# Side-chain changes in a nanobody against an Aeromonas monooxygenase

The target is antibiotic biosynthesis monooxygenase from Aeromonas.

Target sequence: MSTVIVIARLVAQPGQGESLHRALQPLMEATRAEPGCLAYDLHQERDNPDAWMLFERWESDAALAAHNQAPHLAHFATTFGATLVERDVRYYHPLSR

Starting nanobody, numbered sequentially along the chain: DVQLVESGGGLVNPGGSLRLSCAASGRTSSRNAMGWFRQAPGKEREFVVAILWDGSTADAVSLEGRFTISRDNAKNTVYLQINSLRPEDTAVYYCASVIFEDVDSGGPFAYTHYWGQGTLVTVSS

Predicted structure:
Amino acid sequence: MSTVIVIARLVAQPGQGESLHRALQPLMEATRAEPGCLAYDLHQERDNPDAWMLFERWESDAALAAHNQAPHLAHFATTFGATLVERDVRYYHPLSR
Amino acid sequence: DVQLVESGGGLVNPGGSLRLSCAASGRTSSRNAMGWFRQAPGKEREFVVAILWDGSTADAVSLEGRFTISRDNAKNTVYLQINSLRPEDTAVYYCASVIFEDVDSGGPFAYTHYWGQGTLVTVSS
Repeated sequence: MSTVIVIARLVAQPGQGESLHRALQPLMEATRAEPGCLAYDLHQERDNPDAWMLFERWESDAALAAHNQAPHLAHFATTFGATLVERDVRYYHPLSR
Repeated sequence: DVQLVESGGGLVNPGGSLRLSCAASGRTSSRNAMGWFRQAPGKEREFVVAILWDGSTADAVSLEGRFTISRDNAKNTVYLQINSLRPEDTAVYYCASVIFEDVDSGGPFAYTHYWGQGTLVTVSS
């Protein structure tokens, strides 16, 4: 099995960064409990309080695929996620340590 | 493509009730969520209420349960029931559909939002 790194950049509407932070809490809690979730760490962009980044590490492609079908992810995408100004999700192979 | 047609907007008195409808047509998916958003003059578009394909619902906590969504799958239509209307509920109400792609295999989590043209609700002061 090969681990997968995901970096997701999420930008809220102007002034809605704290609201995005709050909306992400139940998503993060449910995601961290998923089989194969090795990391799910939230970061705020230093110079833009409305911009946030998730660093994710998944045990396998299968674990990530199950996550992509999870109800808590769909719930976020349907509610707060619908109002994001930017959503950029990229996938990486881990290389060196 | 998904086409969404809202209806039921109009002028109402404070304390009144209103029911909005949204008929969906076009592209279908087993993983389709529908919902309502609103935009008051000079404000950002905000989430109101949604229903997922499994029938579970979500609503904005700040709206104090005054907004209820229901779905008629036979008509491919969702409804927004608005109760105890207040002047601050004056807004253009948008129906939205979110289709989640059925393919999963470690690739990108993908979904598409579709929006209706909006229907104006005005609550007299």

All structures and binding effects here are computed predictions that await testing at the bench.

Trial 1. When V98->Y is modeled in the binder's CDR3 loop, the complex is destabilized relative to the starting design, our first template. Valine rests against target T78, whereas tyrosine also reaches A77 and A82 and hydrogen-bonds to the T78 backbone. The binder shifts, however, and its R45 and H113 lose hydrogen bonds, suggesting that the larger ring fits only at a cost elsewhere. V98 stays.

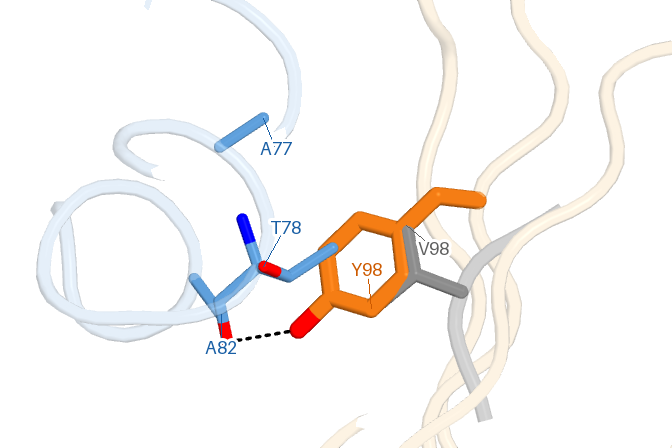
V98->Y beside target A77, T78 and A82, with the old side chain gray, the new one orange and target residues blue. In every panel, a dashed line is a polar contact in that particular model; only those that persist from model to model count as bonds in the text.

Trial 2. F100->P within CDR3 is predicted to disfavor binding. Phenylalanine covers A74 and A77 on a target helix, while proline finds no lasting contact and the binder moves. Leaving these small nonpolar residues uncovered probably contributes, as may proline's rigid backbone. The change is dropped.

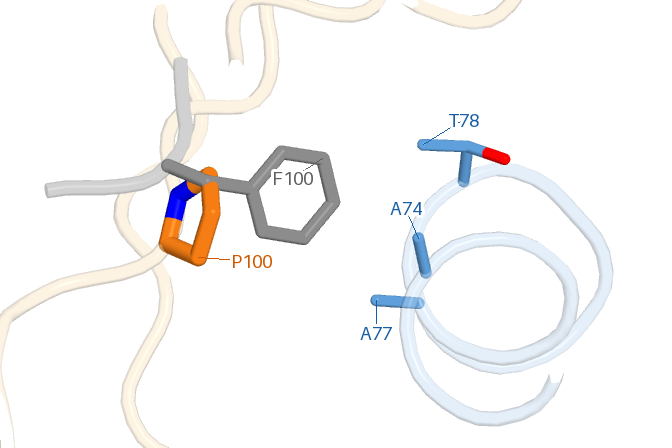
F100->P near target A74, A77 and T78.

Trial 3. The prediction for G106->R/G107->A/Y111->D, all in CDR3, is that the nanobody binds worse. R106 settles against target D61, but position 107 loses its backbone hydrogen bond to target N68. D111 forms a salt bridge with target R87, giving up tyrosine's packing on A77 and R87. The new charge pair seems not to repay the combined losses, so the template stands.

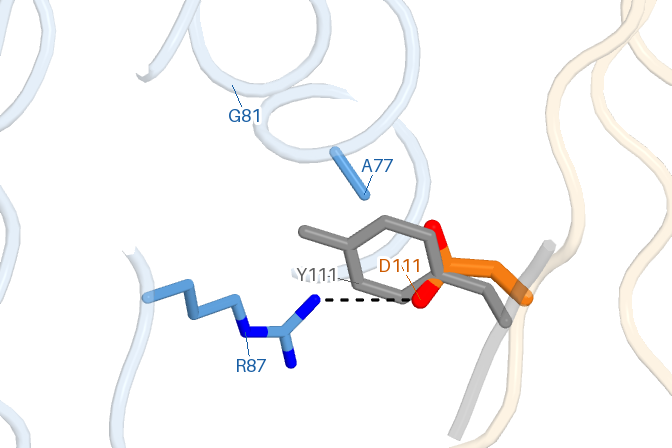
Y111->D with target A77, G81 and R87.

Trial 4. With F100->M in place, the modeled binder appears to outbind the template. Methionine still covers target A74 and A77 and also reaches L73, perhaps because a flexible nonpolar chain can follow the helix surface. The binder repositions, bringing its V98 against target A77 and its V103 against target N68, though some hydrogen bonds are lost. M100 is carried forward.

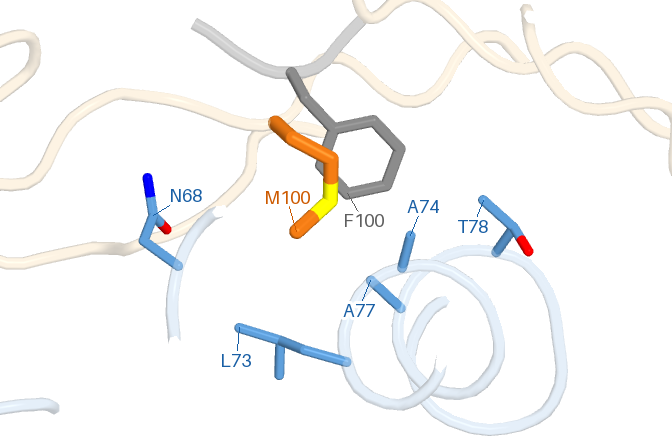
F100->M among target N68, L73, A74, A77 and T78.

Trial 5. Modeling Y111->F destabilizes the complex. The ring keeps its contacts with target A77 and R87 and adds G81, so nothing local explains the decline. Elsewhere, binder R45 and H113 lose hydrogen bonds to target Q13 and R87, respectively, which may matter more. Y111 is retained.

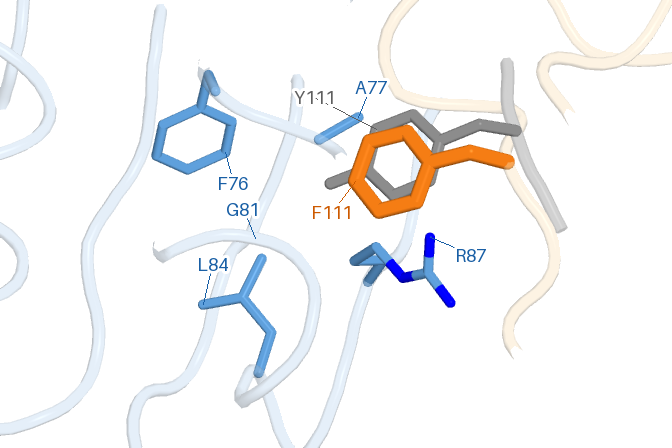
Y111->F beside target A77, G81 and R87.

Trial 6. H113->F within CDR3 is predicted to disfavor binding strongly. Histidine's hydrogen bond to target R87 gives way to nonpolar contact with A77 and A82. Binder V98 meanwhile loses target A77, and binder M100 loses L73, so the new ring may unsettle its neighbors. The template is unchanged.

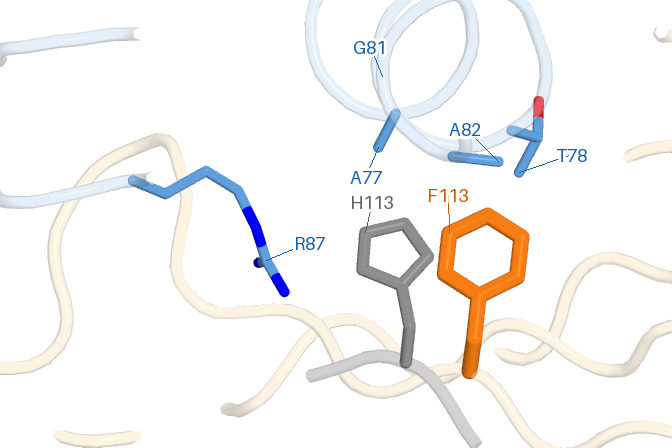
H113->F near target A77, A82 and R87.

Trial 7. By computation, the CDR3 changes V98->L/F109->L/A110->G make the nanobody bind far worse. L98 keeps valine's contacts, L109 meets target Y91, and G110 only grazes the surface. Binder M100 comes away from target A74 and A77, a plausible cost that cannot be assigned to any one change. All three are discarded.

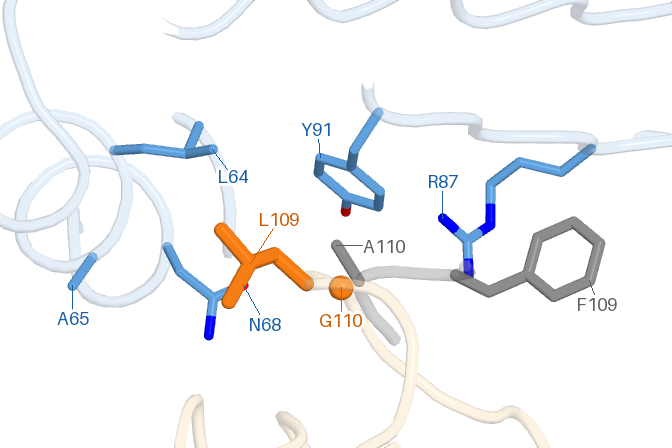
F109->L/A110->G near target N68, R87 and Y91, with the old binder laid onto the new pose.

Trial 8. With A58->I in CDR2, the binder is expected to outbind the template. Alanine scarcely reaches target H75 and T79, whereas isoleucine packs against both. Filling this space with a branched nonpolar side chain apparently outweighs the loss of the hydrogen bond from binder H113 to target R87. I58 joins the template.

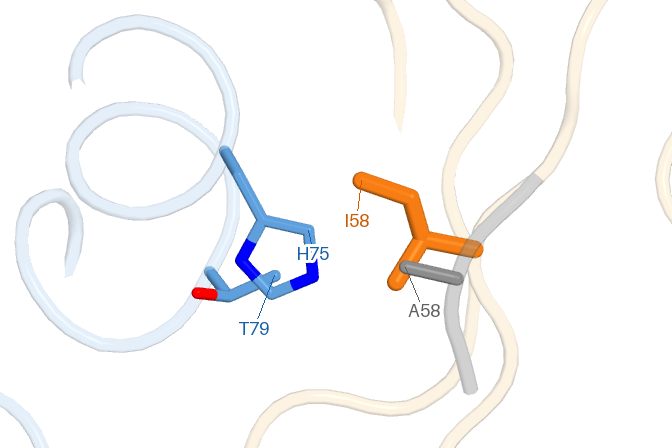
A58->I beside target H75 and T79.

Trial 9. When R31->Y/E101->Q/Y111->T is modeled, the complex is greatly destabilized. In the template, R31 in CDR1 hydrogen-bonds to target N68 and Q69, binder Y111 engages target A77, G81 and R87, and E101 in CDR3 makes little contact. The variant cannot be placed reliably, so blaming the loss of R31 or Y111 is only an inference. None of the changes is kept.

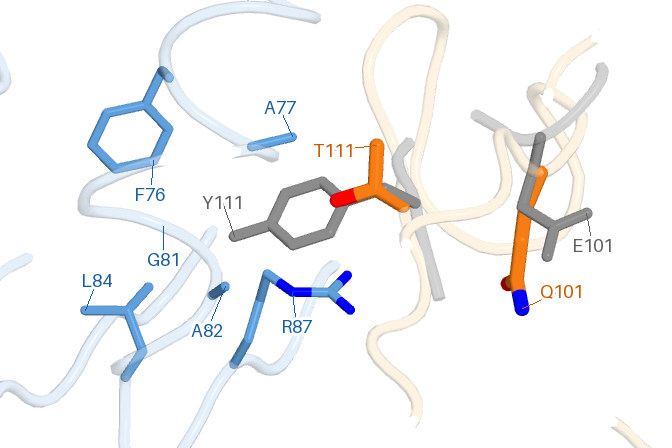
Y111->T/E101->Q laid onto the earlier design's pose, with target A77, G81 and R87.

Trial 10. A33->S/F109->V/Y111->M, spanning CDR1 and CDR3, strongly disfavors binding in the model. S33 adds a hydrogen bond to target T78. Of phenylalanine's packing partners, target H67, N68, L73 and V89, V109 keeps only N68, and M111 lacks tyrosine's hydrogen bonds. Removing both rings probably costs more than serine returns, and the template stands.

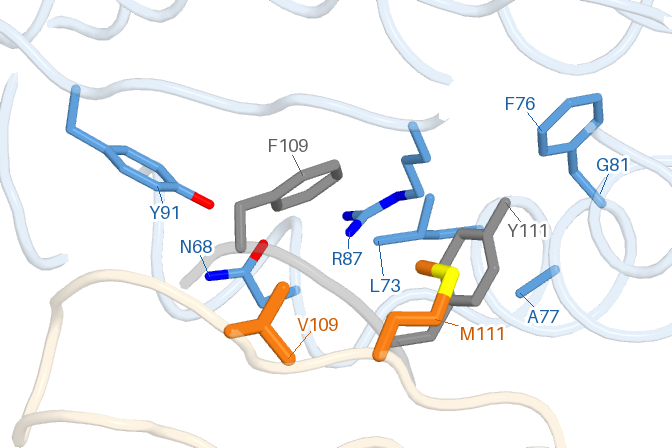
F109->V/Y111->M among target N68, L73, A77, R87 and Y91.

Trial 11. The prediction for N32->S/F109->L/Y111->P is much weaker binding. N32 in CDR1 has no stable target contact, while binder F109 and Y111 supply both packing and backbone hydrogen bonds. No dependable structure emerges for the variant, but the missing rings and proline's lack of a backbone NH are reasonable suspects. The set is dropped.

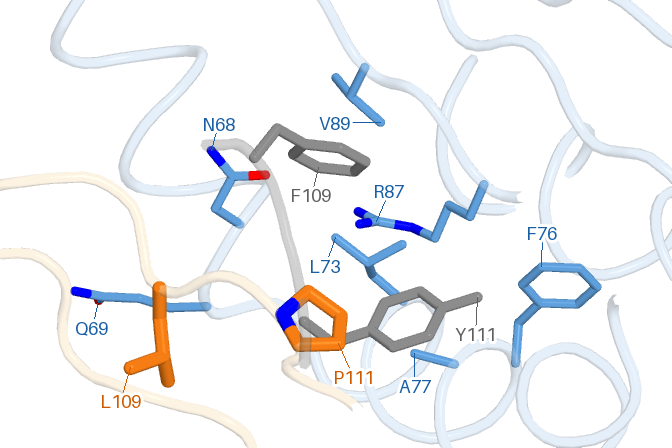
Y111->P/F109->L with target N68, L73, A77, R87 and V89.

Trial 12. With I58->N in place, the modeled binder appears to underperform the template. Asparagine hydrogen-bonds to target H75 but gives up isoleucine's packing on H75 and T79. Taken with the alanine result, this suggests that the site rewards nonpolar bulk over a polar contact. I58 stays.

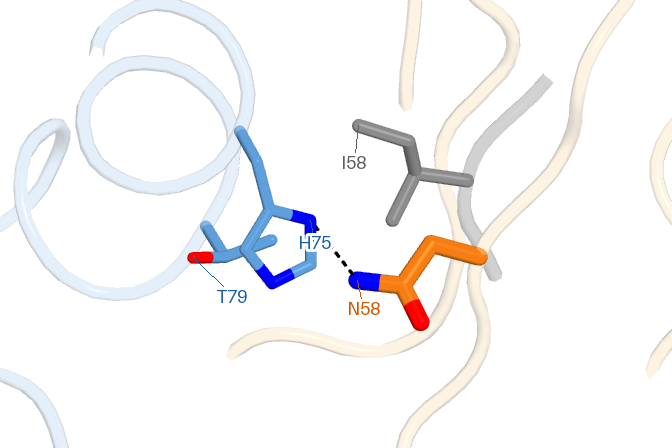
I58->N beside target H75 and T79.

Trial 13. When G107->N is modeled, the complex is essentially unaffected. Glycine has no persistent contact in this template, and asparagine merely brushes target Y91, so there seems little to gain or lose. G107 is retained.

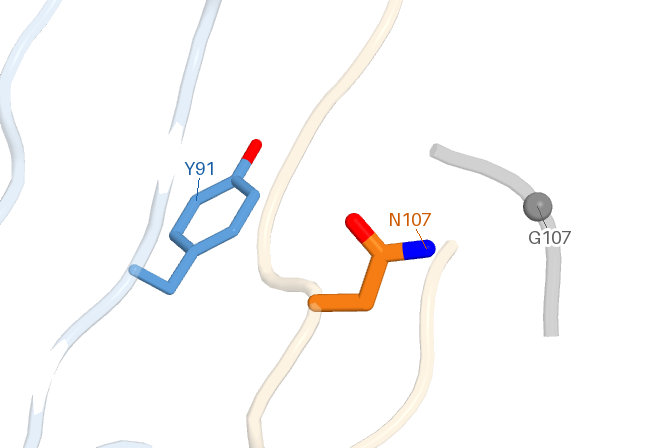
G107->N near target Y91, with the old binder laid onto the new pose.

Trial 14. The reversal M100->F has a roughly neutral influence on predicted binding. Phenylalanine covers target A74 and A77 but misses L73, which binder Y111 now contacts. Such compensation may explain why methionine's earlier advantage does not recur in this template. M100 remains.

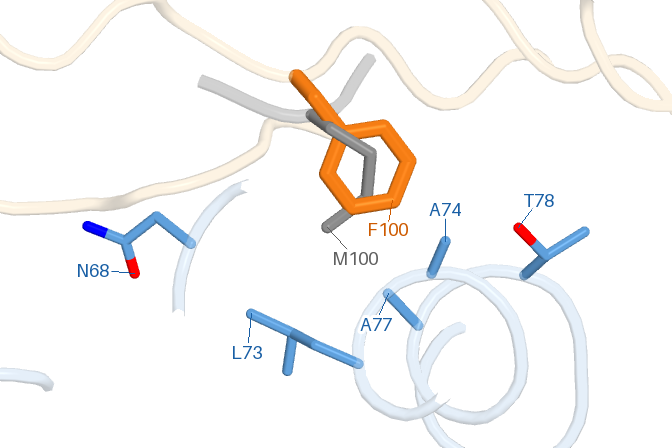
M100->F near target L73, A74 and A77.

Trial 15. Tried again with I58 present, H113->F is computed to make the nanobody bind far worse. Histidine now only skims the target, whereas phenylalanine lies against target A77, T78, G81 and A82. The cost may fall on the binder's framework, where F37 loses target T79 and T83, and R45 loses its backbone hydrogen bond to target Q13. The change is dropped.

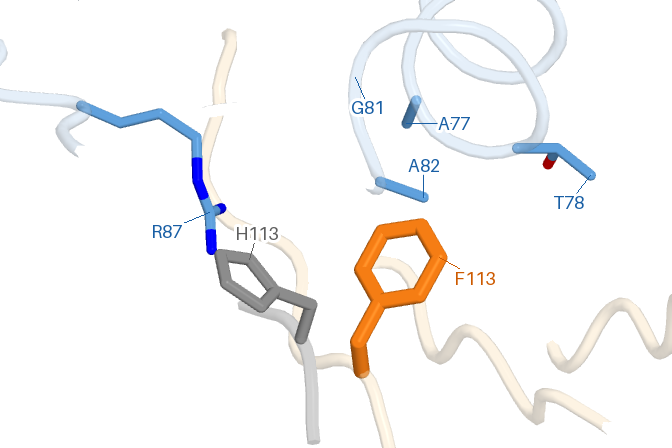
H113->F among target A77, T78, G81, A82 and R87.

Trial 16. With L52->F/Y111->F/H113->F in place, the binder is predicted to outbind the template. In CDR2, leucine hardly meets target T78, while F52 covers A74, H75 and T78. F111 keeps tyrosine's packing and backbone hydrogen bond to target R87 but loses its other hydrogen bonds, and F113 spans target A77, T78, G81 and A82. Binder P108 gains contacts as A33 and F37 lose some. Y111->F and H113->F each hurt alone, so the rings may cooperate along the helix, but L52->F is never tested separately and cannot take the credit. All three enter the template.

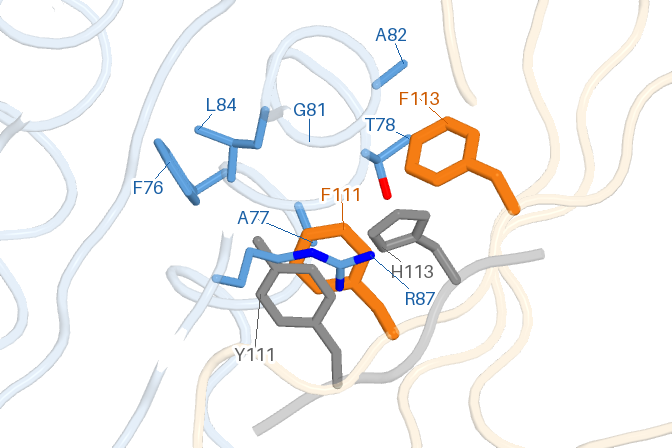
Y111->F/H113->F with target A77, T78, G81, A82 and R87.

Trial 17. When A50->Y is modeled in CDR2, the complex is severely destabilized. Alanine sits just at the edge of target T78, and the tyrosine variant yields no trustworthy pose. The ring may lack room, though there are no contacts to confirm this. A50 stays.

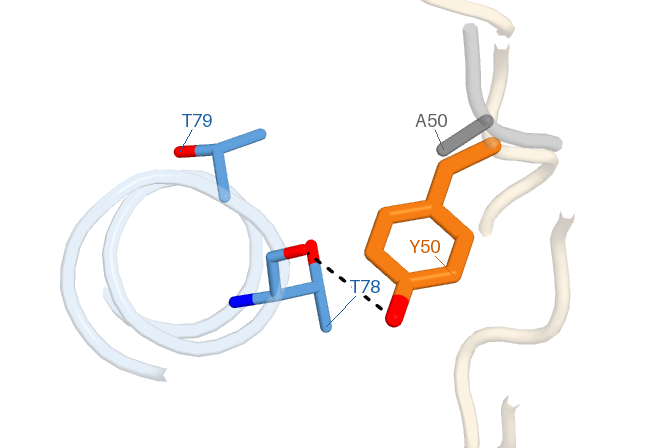
A50->Y near target T78 and T79.

The best design comes from trial 16 and carries L52->F/A58->I/F100->M/Y111->F/H113->F. It is predicted to bind far better than the starting nanobody, with a confidently modeled interface.

Final sequence: DVQLVESGGGLVNPGGSLRLSCAASGRTSSRNAMGWFRQAPGKEREFVVAIFWDGSTIDAVSLEGRFTISRDNAKNTVYLQINSLRPEDTAVYYCASVIMEDVDSGGPFAFTFYWGQGTLVTVSS

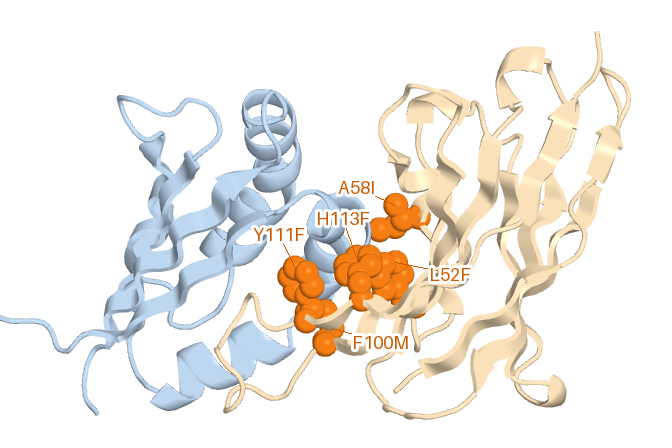
The final complex, with the target pale blue, the binder pale orange and side chains that differ from the start as orange spheres.

The predictions favor nonpolar coverage of the target's helical surface from L73 to A82. On the binder, that means isoleucine at 58, methionine or phenylalanine at 100, a compact valine at 98, and phenylalanines introduced together at 52, 111 and 113. Binder F47, W53 and W115 add to this coverage.

They also favor keeping aromatic rings at binder positions 109 and 111, although these rings were removed only alongside other changes. In the final model, F109 sits among target A8, L10, L27, L54, L73, F76 and V89. Hydrogen bonds tie the CDR3 backbone to target R87 and Y91, and binder R31 to target N68 and Q69.

In the binder, the predictions argue against tyrosine at 50 or 98, proline at 100, asparagine at 58, and Y111->F or H113->F alone. An added hydrogen bond or salt bridge does not improve predicted binding in these trials when existing packing is lost along with it.